# Fitting a minibinder to a blue copper protein

Our target is a blue (type 1) copper domain-containing protein from Natrialbaceae, possibly just one domain of it.

Here is its sequence: MTRDSAISRRTALKLTGGAAATALVAGCNDNGNGNGEDDDADAEPDGFEIEPGTEIEFDAQTPGWVGMEPAEIDGEENPTLILEEGEEYTMGWNEGDGAEHNIEIRDDGGDVVDDLQTEEVTEGGEDQFLTFEASSEMAAYVCDPHETTMNGDLVVE

And here is our starting minibinder, 81 residues long: SYYREQYKKVIEIGKELGLPDWDSIAALIVMAVETDSDQYFDRLRKILGEDVDWDKLKKIAEKYGLDPDEVKEKFLEYLNR

In silico complex, binder last:
């Protein structure tokens, strides 16, 4: 749910022009919630379950995709997303850091699935959102030019 | 803040260099140094090799306007904890 954002929008959010240098809990919410012995059995270990029909939004930052919507991934860097096979989702970005980015969906071999890819641009917007039916071959969402840092896992169940 | 200006500089220089792999490394360097978070250093180590390629690290830092000696010093601190 809401992280503390956010860690107050901590360090990871500085990538986006957010606040002071505080750590964003990358995939790991070390300080961030959800990590602790008791806290959330359903939270971070295996990813974030996304309801069918959701429009998933990121802030496109060169060090990593920072979740914005839905609220469960807000502030999460390269969050693992659990999608339901056969259901429709929309995924993309509006805000970025000024570098060239695209978003594309790849299979386990690193190949783009079903031509689900956008052009590389410096500013996001409608043309940077993909609408797709989740299928079991989908393994990752990636920014092609920054694939070593801007990649998150898709788990289609 | 100084961190934000360093990051903006990395992005602007990256546009001129046209080396996306280096852009990614430089952005991670800024994050690692500014947050002092092991996870960014861990990611850098995966990219630069377990025995960190110091010459490459410092060359990239210098190309992107970061202080190469400070970057190495911070990386050494991470490796020792």
């Amino acid at each position: 749910m809401t992280r503390d954002s956010a860690i107050s929008r901590r360090t990871a959010l500085k990538l986006t022009g957010g606040a002071a240098a505080t750590a964003l809990v990358a995939g790991c919410n070390d300080n961030g919630n959800g990590n602790g012995e008791d806290d959330d059995a359903d939270a971070e270990p295996d990813g974030f379950e996304i309801e069918p029909g959701t429009e998933i939004e990121f802030d496109a930052q060169t060090p990593g995709w920072v979740g914005m919507e839905p609220a469960e991934i807000d502030g999460e860097e390269n969050p693992t997303l659990i999608l339901e096979e056969g259901e429709e989702y929309t995924m993309g970005w509006n805000e970025g850091d000024g570098a060239e980015h695209n978003i594309e969906i790849r299979d386990d071999g690193g190949d783009v699935v079903d031509d689900l890819q956008t052009e590389e641009v410096t500013e996001g917007g409608e043309d940077q959102f993909l609408t797709f039916e989740a299928s079991s071959e989908m393994a990752a969402y990636v920014c092609d030019p920054h694939e070593t840092t801007m990649n998150g896992d898709l788990v289609v169940e | 803040s100084y961190y934000r200006e360093q990051y903006k500089k990395v992005i602007e220089i990256g546009k001129e260099l046209g080396l996306p792999d280096w852009d990614s490394i430089a952005a991670l360097i800024v994050m690692a140094v500014e947050t002092d978070s092991d996870q960014y250093f861990d990611r850098l180590r995966k990219i630069l090799g377990e025995d960190v390629d110091w010459d490459k690290l410092k060359k990239i830092a210098e190309k992107y306007g970061l202080d190469p000696d400070e970057v190495k010093e911070k990386f050494l601190e991470y490796l020792n904890r």

The site consists mostly of loops, around target Thr62 and Pro63, Glu77, Asp97 to Ala99, and Pro145 to Thr149. Every structure and binding outcome I describe is computed, not measured. Each trial mutates the current lead, the best design so far.

## The first helix and its neighbours

Trial 1 makes Arg4Leu, Asp23Gln and Gln39Val. Only Asp23 reaches the target, grazing its Thr62 and His146. The variant ranks far worse. It has no reliable pose, which those sparse contacts don't explain.

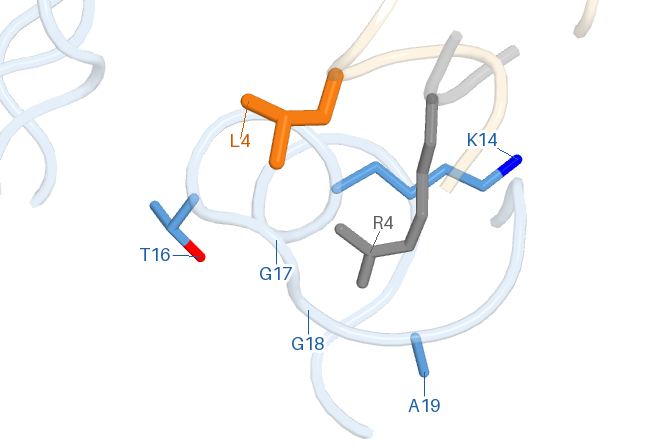
Arg4Leu, overlaid on the earlier pose near target Lys14 and Thr16, with the old side chain gray, the new orange and the target blue. Each close-up shows one of several predicted models, with close polar atoms joined by dashes; some don't hold up in repeat predictions, and the text doesn't count them.

Trial 2 combines Tyr7Ile, Ile11Lys and Gln39Met. Tyr7 hydrogen-bonds to target Asp97 and the Thr62 backbone, while Ile11 lies against target Asp97 to Ala99. The predicted effect is strongly negative. No clear placement emerges, perhaps because isoleucine cannot make those bonds and lysine brings charge into a packed spot.

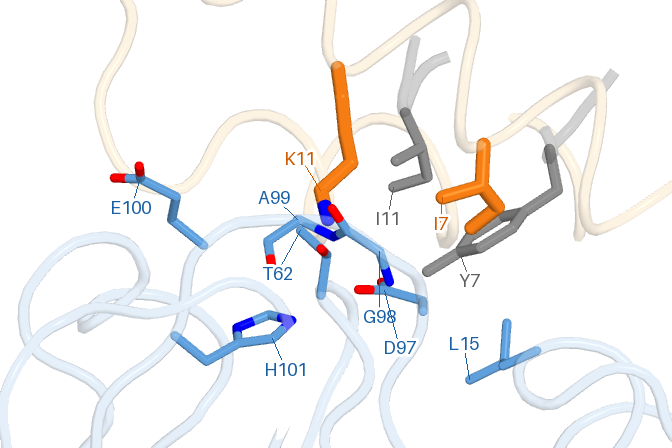
Tyr7Ile and Ile11Lys, overlaid near target Thr62 and Asp97 to Ala99.

Trial 3 pairs Tyr7His with Arg43Val. Besides its bonds, Tyr7 rests on target Pro63; Arg43 forms a salt bridge with target Glu77 and bonds to the target backbone at Pro63 and Thr149. We expect a much weaker binder. The pose is uncertain, possibly because valine lacks arginine's reach and charge.

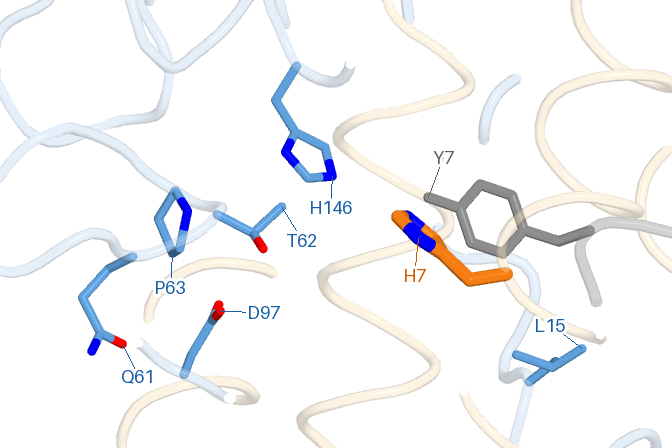
Tyr7His beside target Thr62, Pro63 and Asp97.

Trial 4 makes Ile11Phe, Asp23Ile, Tyr40Leu and Arg43Leu. Tyr40, like Arg43, bonds to target Glu77. This ranks far worse. Docking is unresolved, and one suspect is that leucines offer the glutamate no polar partner.

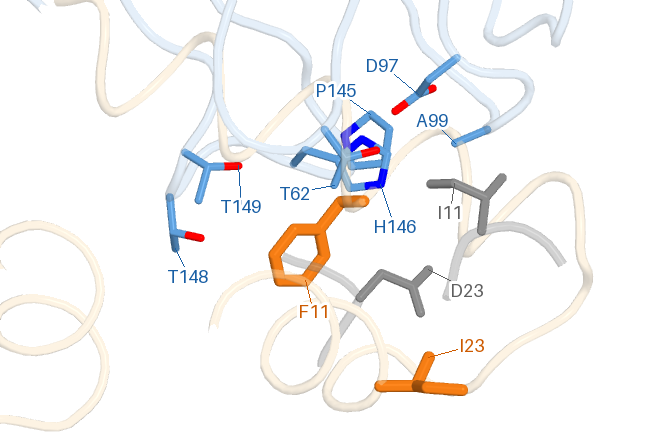
Ile11Phe and Asp23Ile, overlaid near target Asp97, Ala99 and His146.

## Around target His146 and Glu77

Trial 5 revisits Asp23Gln and Gln39Val, now with Trp22Glu. Asp23 brushes target His146, while the others have no lasting contact. The modelled interface improves, and this becomes the current lead. In a shifted pose, Gln23 hydrogen-bonds to His146, and binder Met31 and Tyr40 reach target Ile7 and Thr16, respectively. Glutamine's longer reach may help, but trial 1 had it too, so context evidently matters.

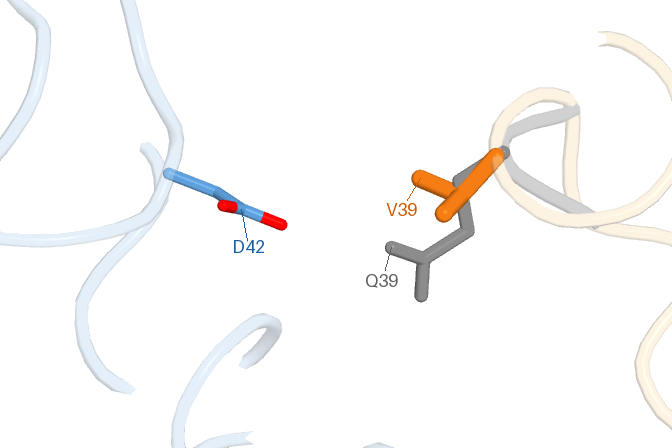
Gln39Val near target Asp42, with the old binder overlaid on the new pose.

Trial 6 tries Ser1Asn, Ile11Val, Lys15Leu and Tyr40Gly. In order, the old residues graze target Asp4, cover Gly98 and Ala99, bond to the Gly98 backbone, and lean on Thr16. The predicted effect is heavily negative. No dependable pose remains, plausibly from lost packing and hydrogen bonding.

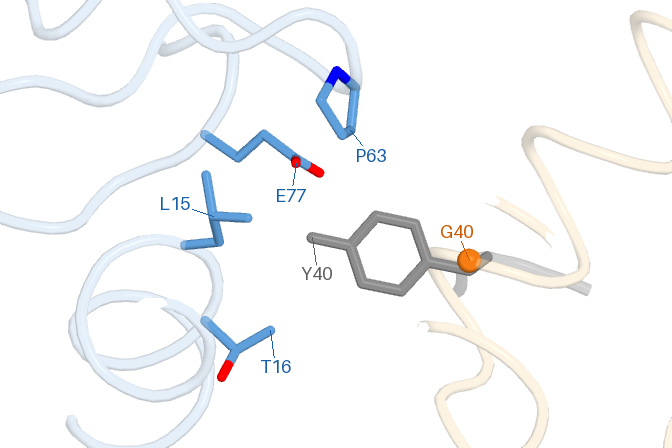
Tyr40Gly, overlaid near target Thr16 and Glu77.

In trial 7, Lys15Ser and Arg43Tyr replace side chains that bond to the target backbone. The modelled interface deteriorates badly. Placement is doubtful; serine may be too short, and tyrosine cannot supply the salt bridge.

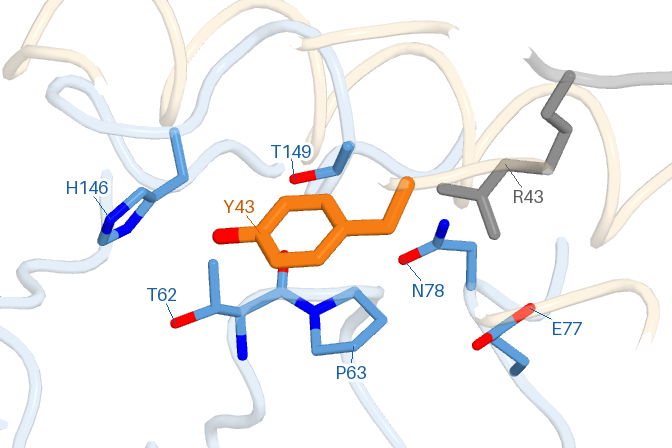
Arg43Tyr, overlaid near target Pro63, Glu77 and Thr149.

Trial 8 brings Lys15His, Asp21Gly and Ser24Tyr. Lys15 bonds to target Gly98, Asp21 skims target Pro145, and Ser24 bonds to target Thr149. It ranks far worse. There is no convincing pose, perhaps because tyrosine crowds the space serine occupied.

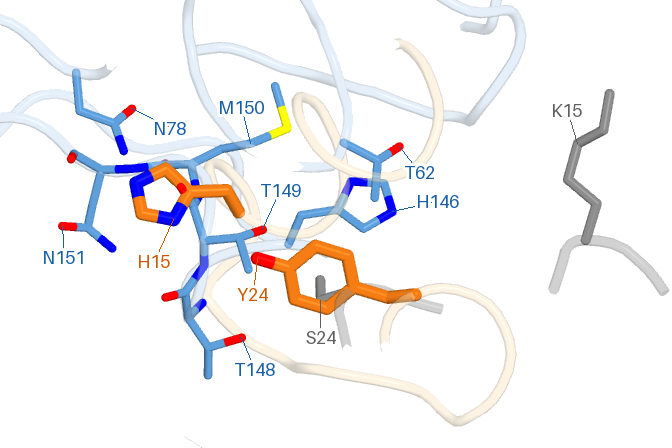
Ser24Tyr and Lys15His, overlaid with target His146, Thr148 and Thr149.

## The rim of the interface

Trial 9 makes Tyr2Phe, Gln23Thr, Met31Ser and Tyr40Asp. On the target, these positions respectively brush Asp4, bond to His146, cover Ile7, Leu15 and Pro63, and touch Thr16. A much weaker binder is expected. It finds no settled position; serine probably sacrifices hydrophobic contact, and aspartate could repel target Glu77.

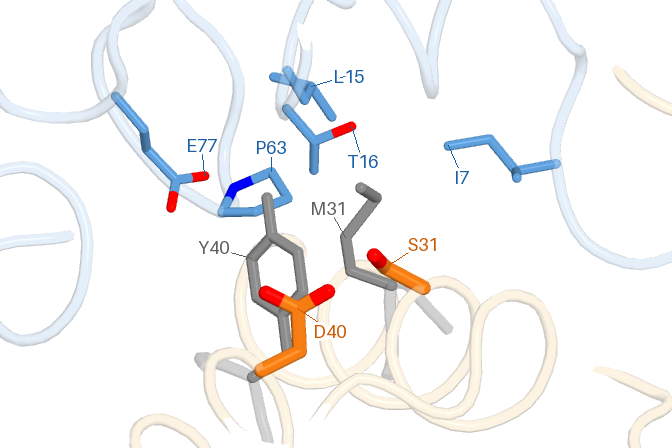
Met31Ser and Tyr40Asp, overlaid near target Leu15, Pro63 and Glu77.

Trial 10 combines Arg4Gly, Glu34Arg and Arg43Leu. Arg4 grazes target Ser5 and Ala6, Glu34 bonds to that alanine's backbone, and Arg43 pairs with target Glu77. The result ranks far worse. Its pose is unreliable, possibly reflecting the loss of Arg43's bonds or a helix loosened by glycine.

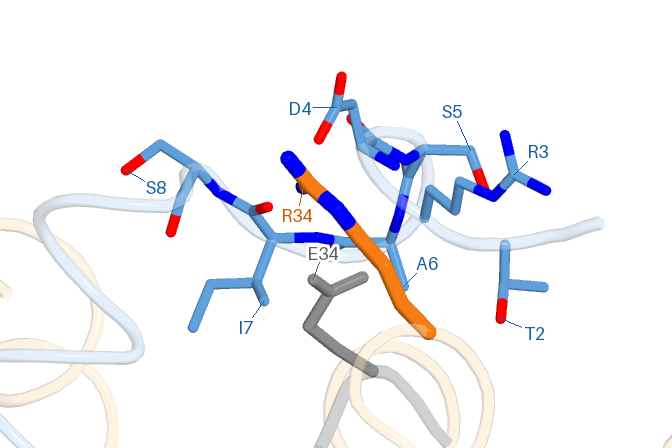
Glu34Arg, overlaid near target Ala6 and Ile7.

Trial 11 introduces Pro20Arg, Asp21His and Val39Ala. Pro20 sits on target Pro145, Asp21 just reaches it, and Val39 has no partner. The predicted effect is about neutral, so we keep the current lead. Arg20 gains salt bridges to target Glu100 and Glu120, and His21 meets target Thr148. But the pose shifts, and losing packing against target Ile7, Leu15 and Thr16 may cancel those gains.

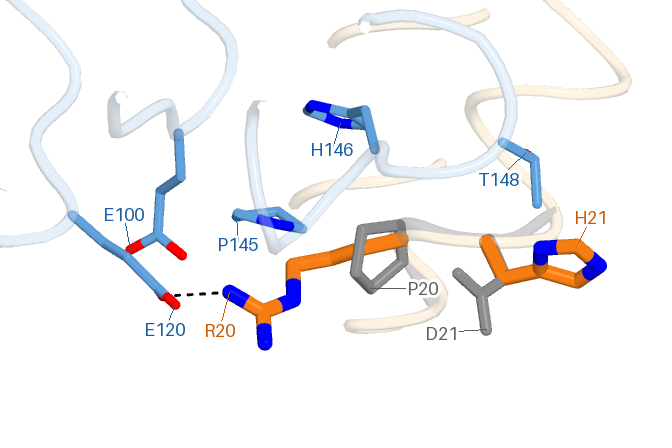
Pro20Arg and Asp21His in the new pose, near target Glu100, Glu120 and Thr148.

Trial 12 makes Arg4Lys and Lys72Glu. Arg4 lightly touches target Ser5 and Ala6; Lys72 has no regular contact. This ranks better and becomes the current lead. Neither new residue engages the target, and the shifted pose sheds the same packing as in trial 11, so contacts don't explain the gain.

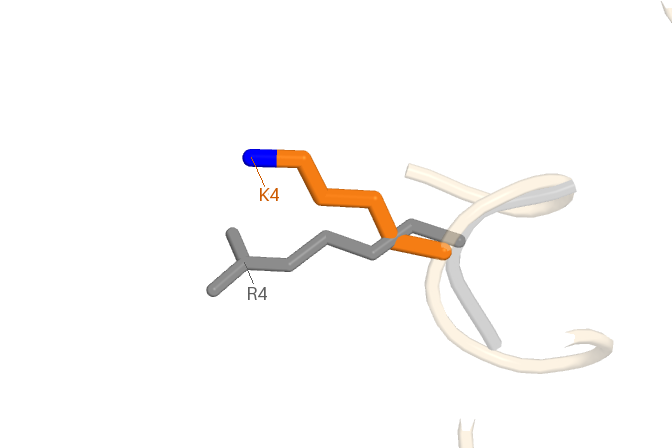
Arg4Lys, with no target residue close enough to draw.

## Around target Thr62 and Pro63

Trial 13 pairs Ile11Phe with Ala27Gln. Ile11 lies on target Gly98 and Ala99, and Ala27 on target Thr62 and Pro63. The modelled interface deteriorates sharply. No trustworthy pose results, suggesting too little room for the added bulk.

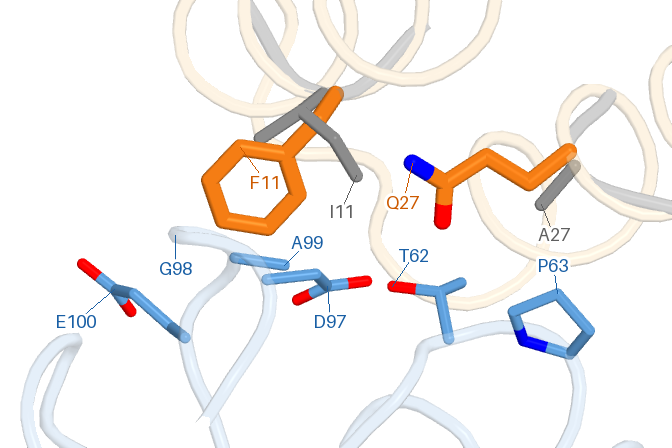
Ile11Phe and Ala27Gln, overlaid near target Thr62, Pro63 and Ala99.

Trial 14 tries Pro20Lys, Gln23Val, Thr35Lys and Val39Lys. Pro20 touches target Pro145 and Gln23 bonds to target His146; the others lack stable contacts. It ranks far worse. The binder shifts: Lys20 keeps the Pro145 contact and Lys39 pairs with target Glu77, but Val23 only grazes His146. That lost bond may contribute, as may binder Asp21 approaching the similarly charged target Glu147.

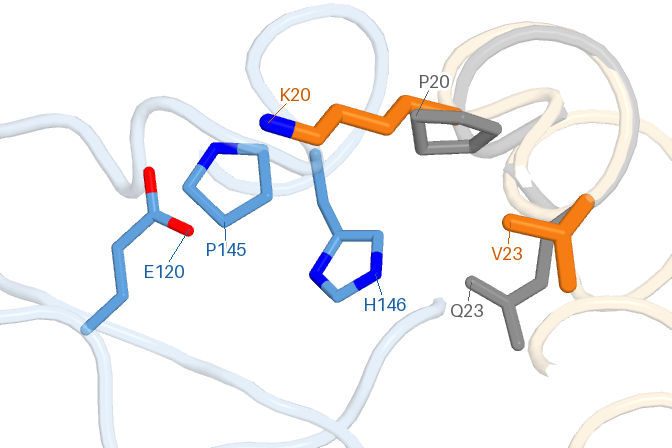
Pro20Lys and Gln23Val in the new pose, near target Glu120, Pro145 and His146.

Trial 15 changes the packing positions from trial 13, with Ile11Ser and Ala27Asn, and two noncontacting ones, with Thr35Glu and Val39Ser. The predicted effect is strongly negative. Ser11 loses contact, and Asn27 keeps only target Thr62. The shifted binder gains backbone bonds through Asp21 but loses bonds to target Gly98 and His146. Polar replacements seem poorly suited to this packing.

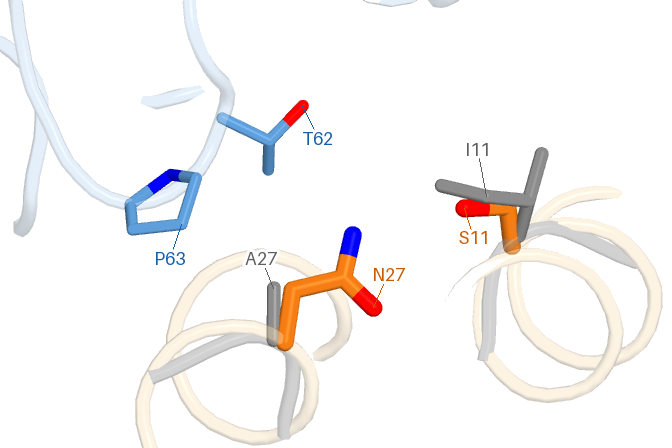
Ala27Asn and Ile11Ser in the new pose, with target Thr62 and Pro63.

Trial 16 makes Gln23Ala, Met31Trp and Arg43Ala, at positions contacting target His146, Pro63 and Glu77, respectively. We expect a far weaker binder. Placement is unclear, probably because the alanines remove polar bonds, though tryptophan may also crowd Pro63.

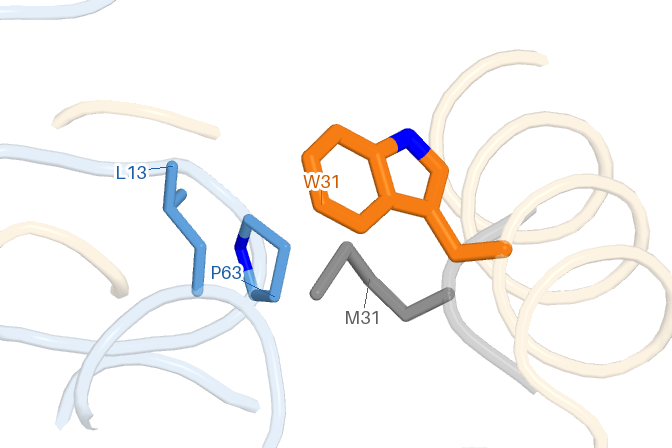
Met31Trp, overlaid near target Leu13 and Pro63.

## Between target Leu15 and Asp97

Trial 17 combines Tyr3Ile, Lys4Leu, Tyr7His and Arg45Lys. Only Tyr7 steadily engages the target, at Thr62, Pro63 and Asp97. This is expected to be a stronger binder, and it becomes the current lead. His7 gives up the Thr62 bond but keeps the Asp97 bond and the packing. As the pose shifts, Ile3 and Leu4 brush target Leu15, and binder Met31 settles against it. That hydrophobic patch may help, though no mutation is isolated.

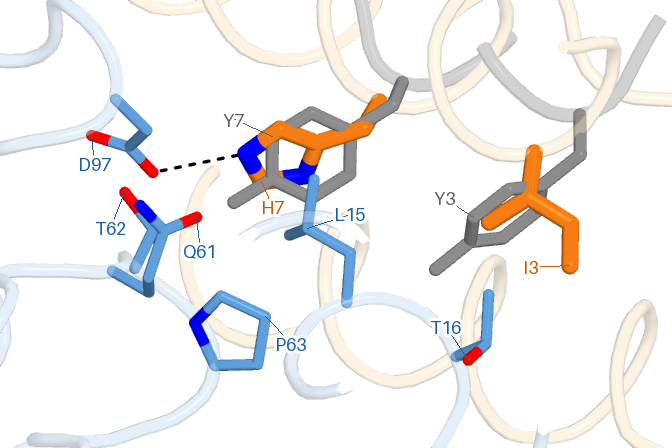
Tyr7His and Tyr3Ile in the new pose, near target Leu15, Pro63 and Asp97.

Trial 18 makes Ile11Ala, Met31Leu and Thr35Lys. Ile11 touches target Asp97 and Ala99; Met31 spans target Leu15, Thr16 and Pro63; and Thr35 also meets Thr16. It ranks far worse. The pose becomes uncertain, perhaps because alanine and leucine cannot fill the same spaces.

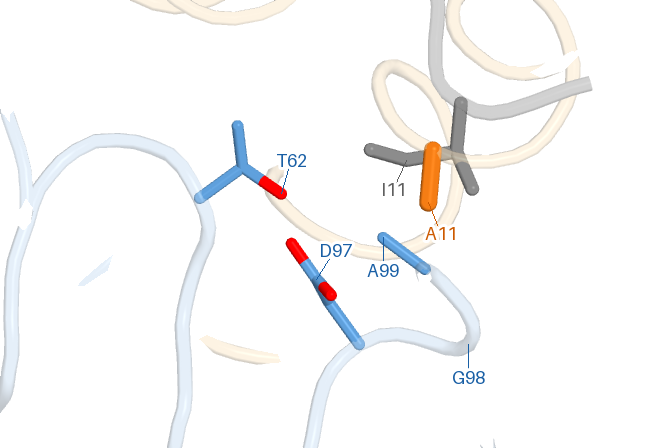
Ile11Ala, overlaid near target Asp97 to Ala99.

## The interface as a whole

The best design comes from trial 17 and also carries the mutations of trials 5 and 12, except that position 4 is now leucine. It ranks far better than the start, with a confidently predicted interface.

Here is its sequence: SYILEQHKKVIEIGKELGLPDEQSIAALIVMAVETDSDVYFDRLKKILGEDVDWDKLKKIAEKYGLDPDEVEEKFLEYLNR

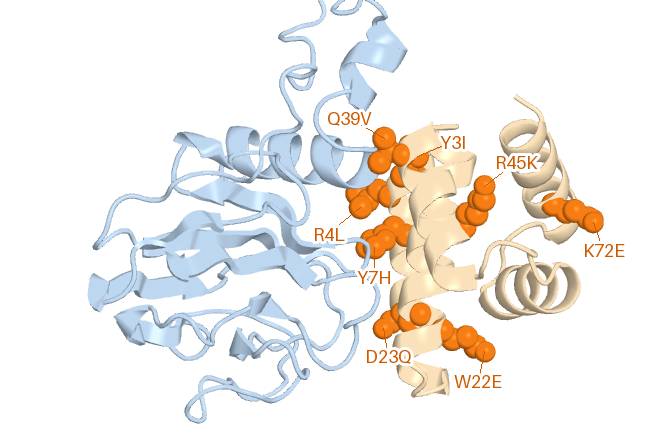
The final complex, target pale blue and binder pale orange, with side chains that differ from the start as orange spheres.

So what does this target want? Mutations always come in groups here, so these lessons are inferences. The predictions favor well-placed polar side chains on the binder: Arg43 and Tyr40 facing target Glu77, Gln23 reaching target His146, a small Ser24 at target Thr149, and histidine or tyrosine at position 7 bonding to target Asp97.

They also favor fitted nonpolar packing: Ile11 on the target's Asp97 to Ala99 loop, Pro20 on target Pro145, and a small Ala27, Leu28 and a flexible Met31 around target Pro63. They argue against replacing Arg43 or Tyr40, reshaping Ile11 or Met31, enlarging Ser24 or Ala27, and shortening Gln23. And added salt bridges at the rim do not guarantee better predicted binding.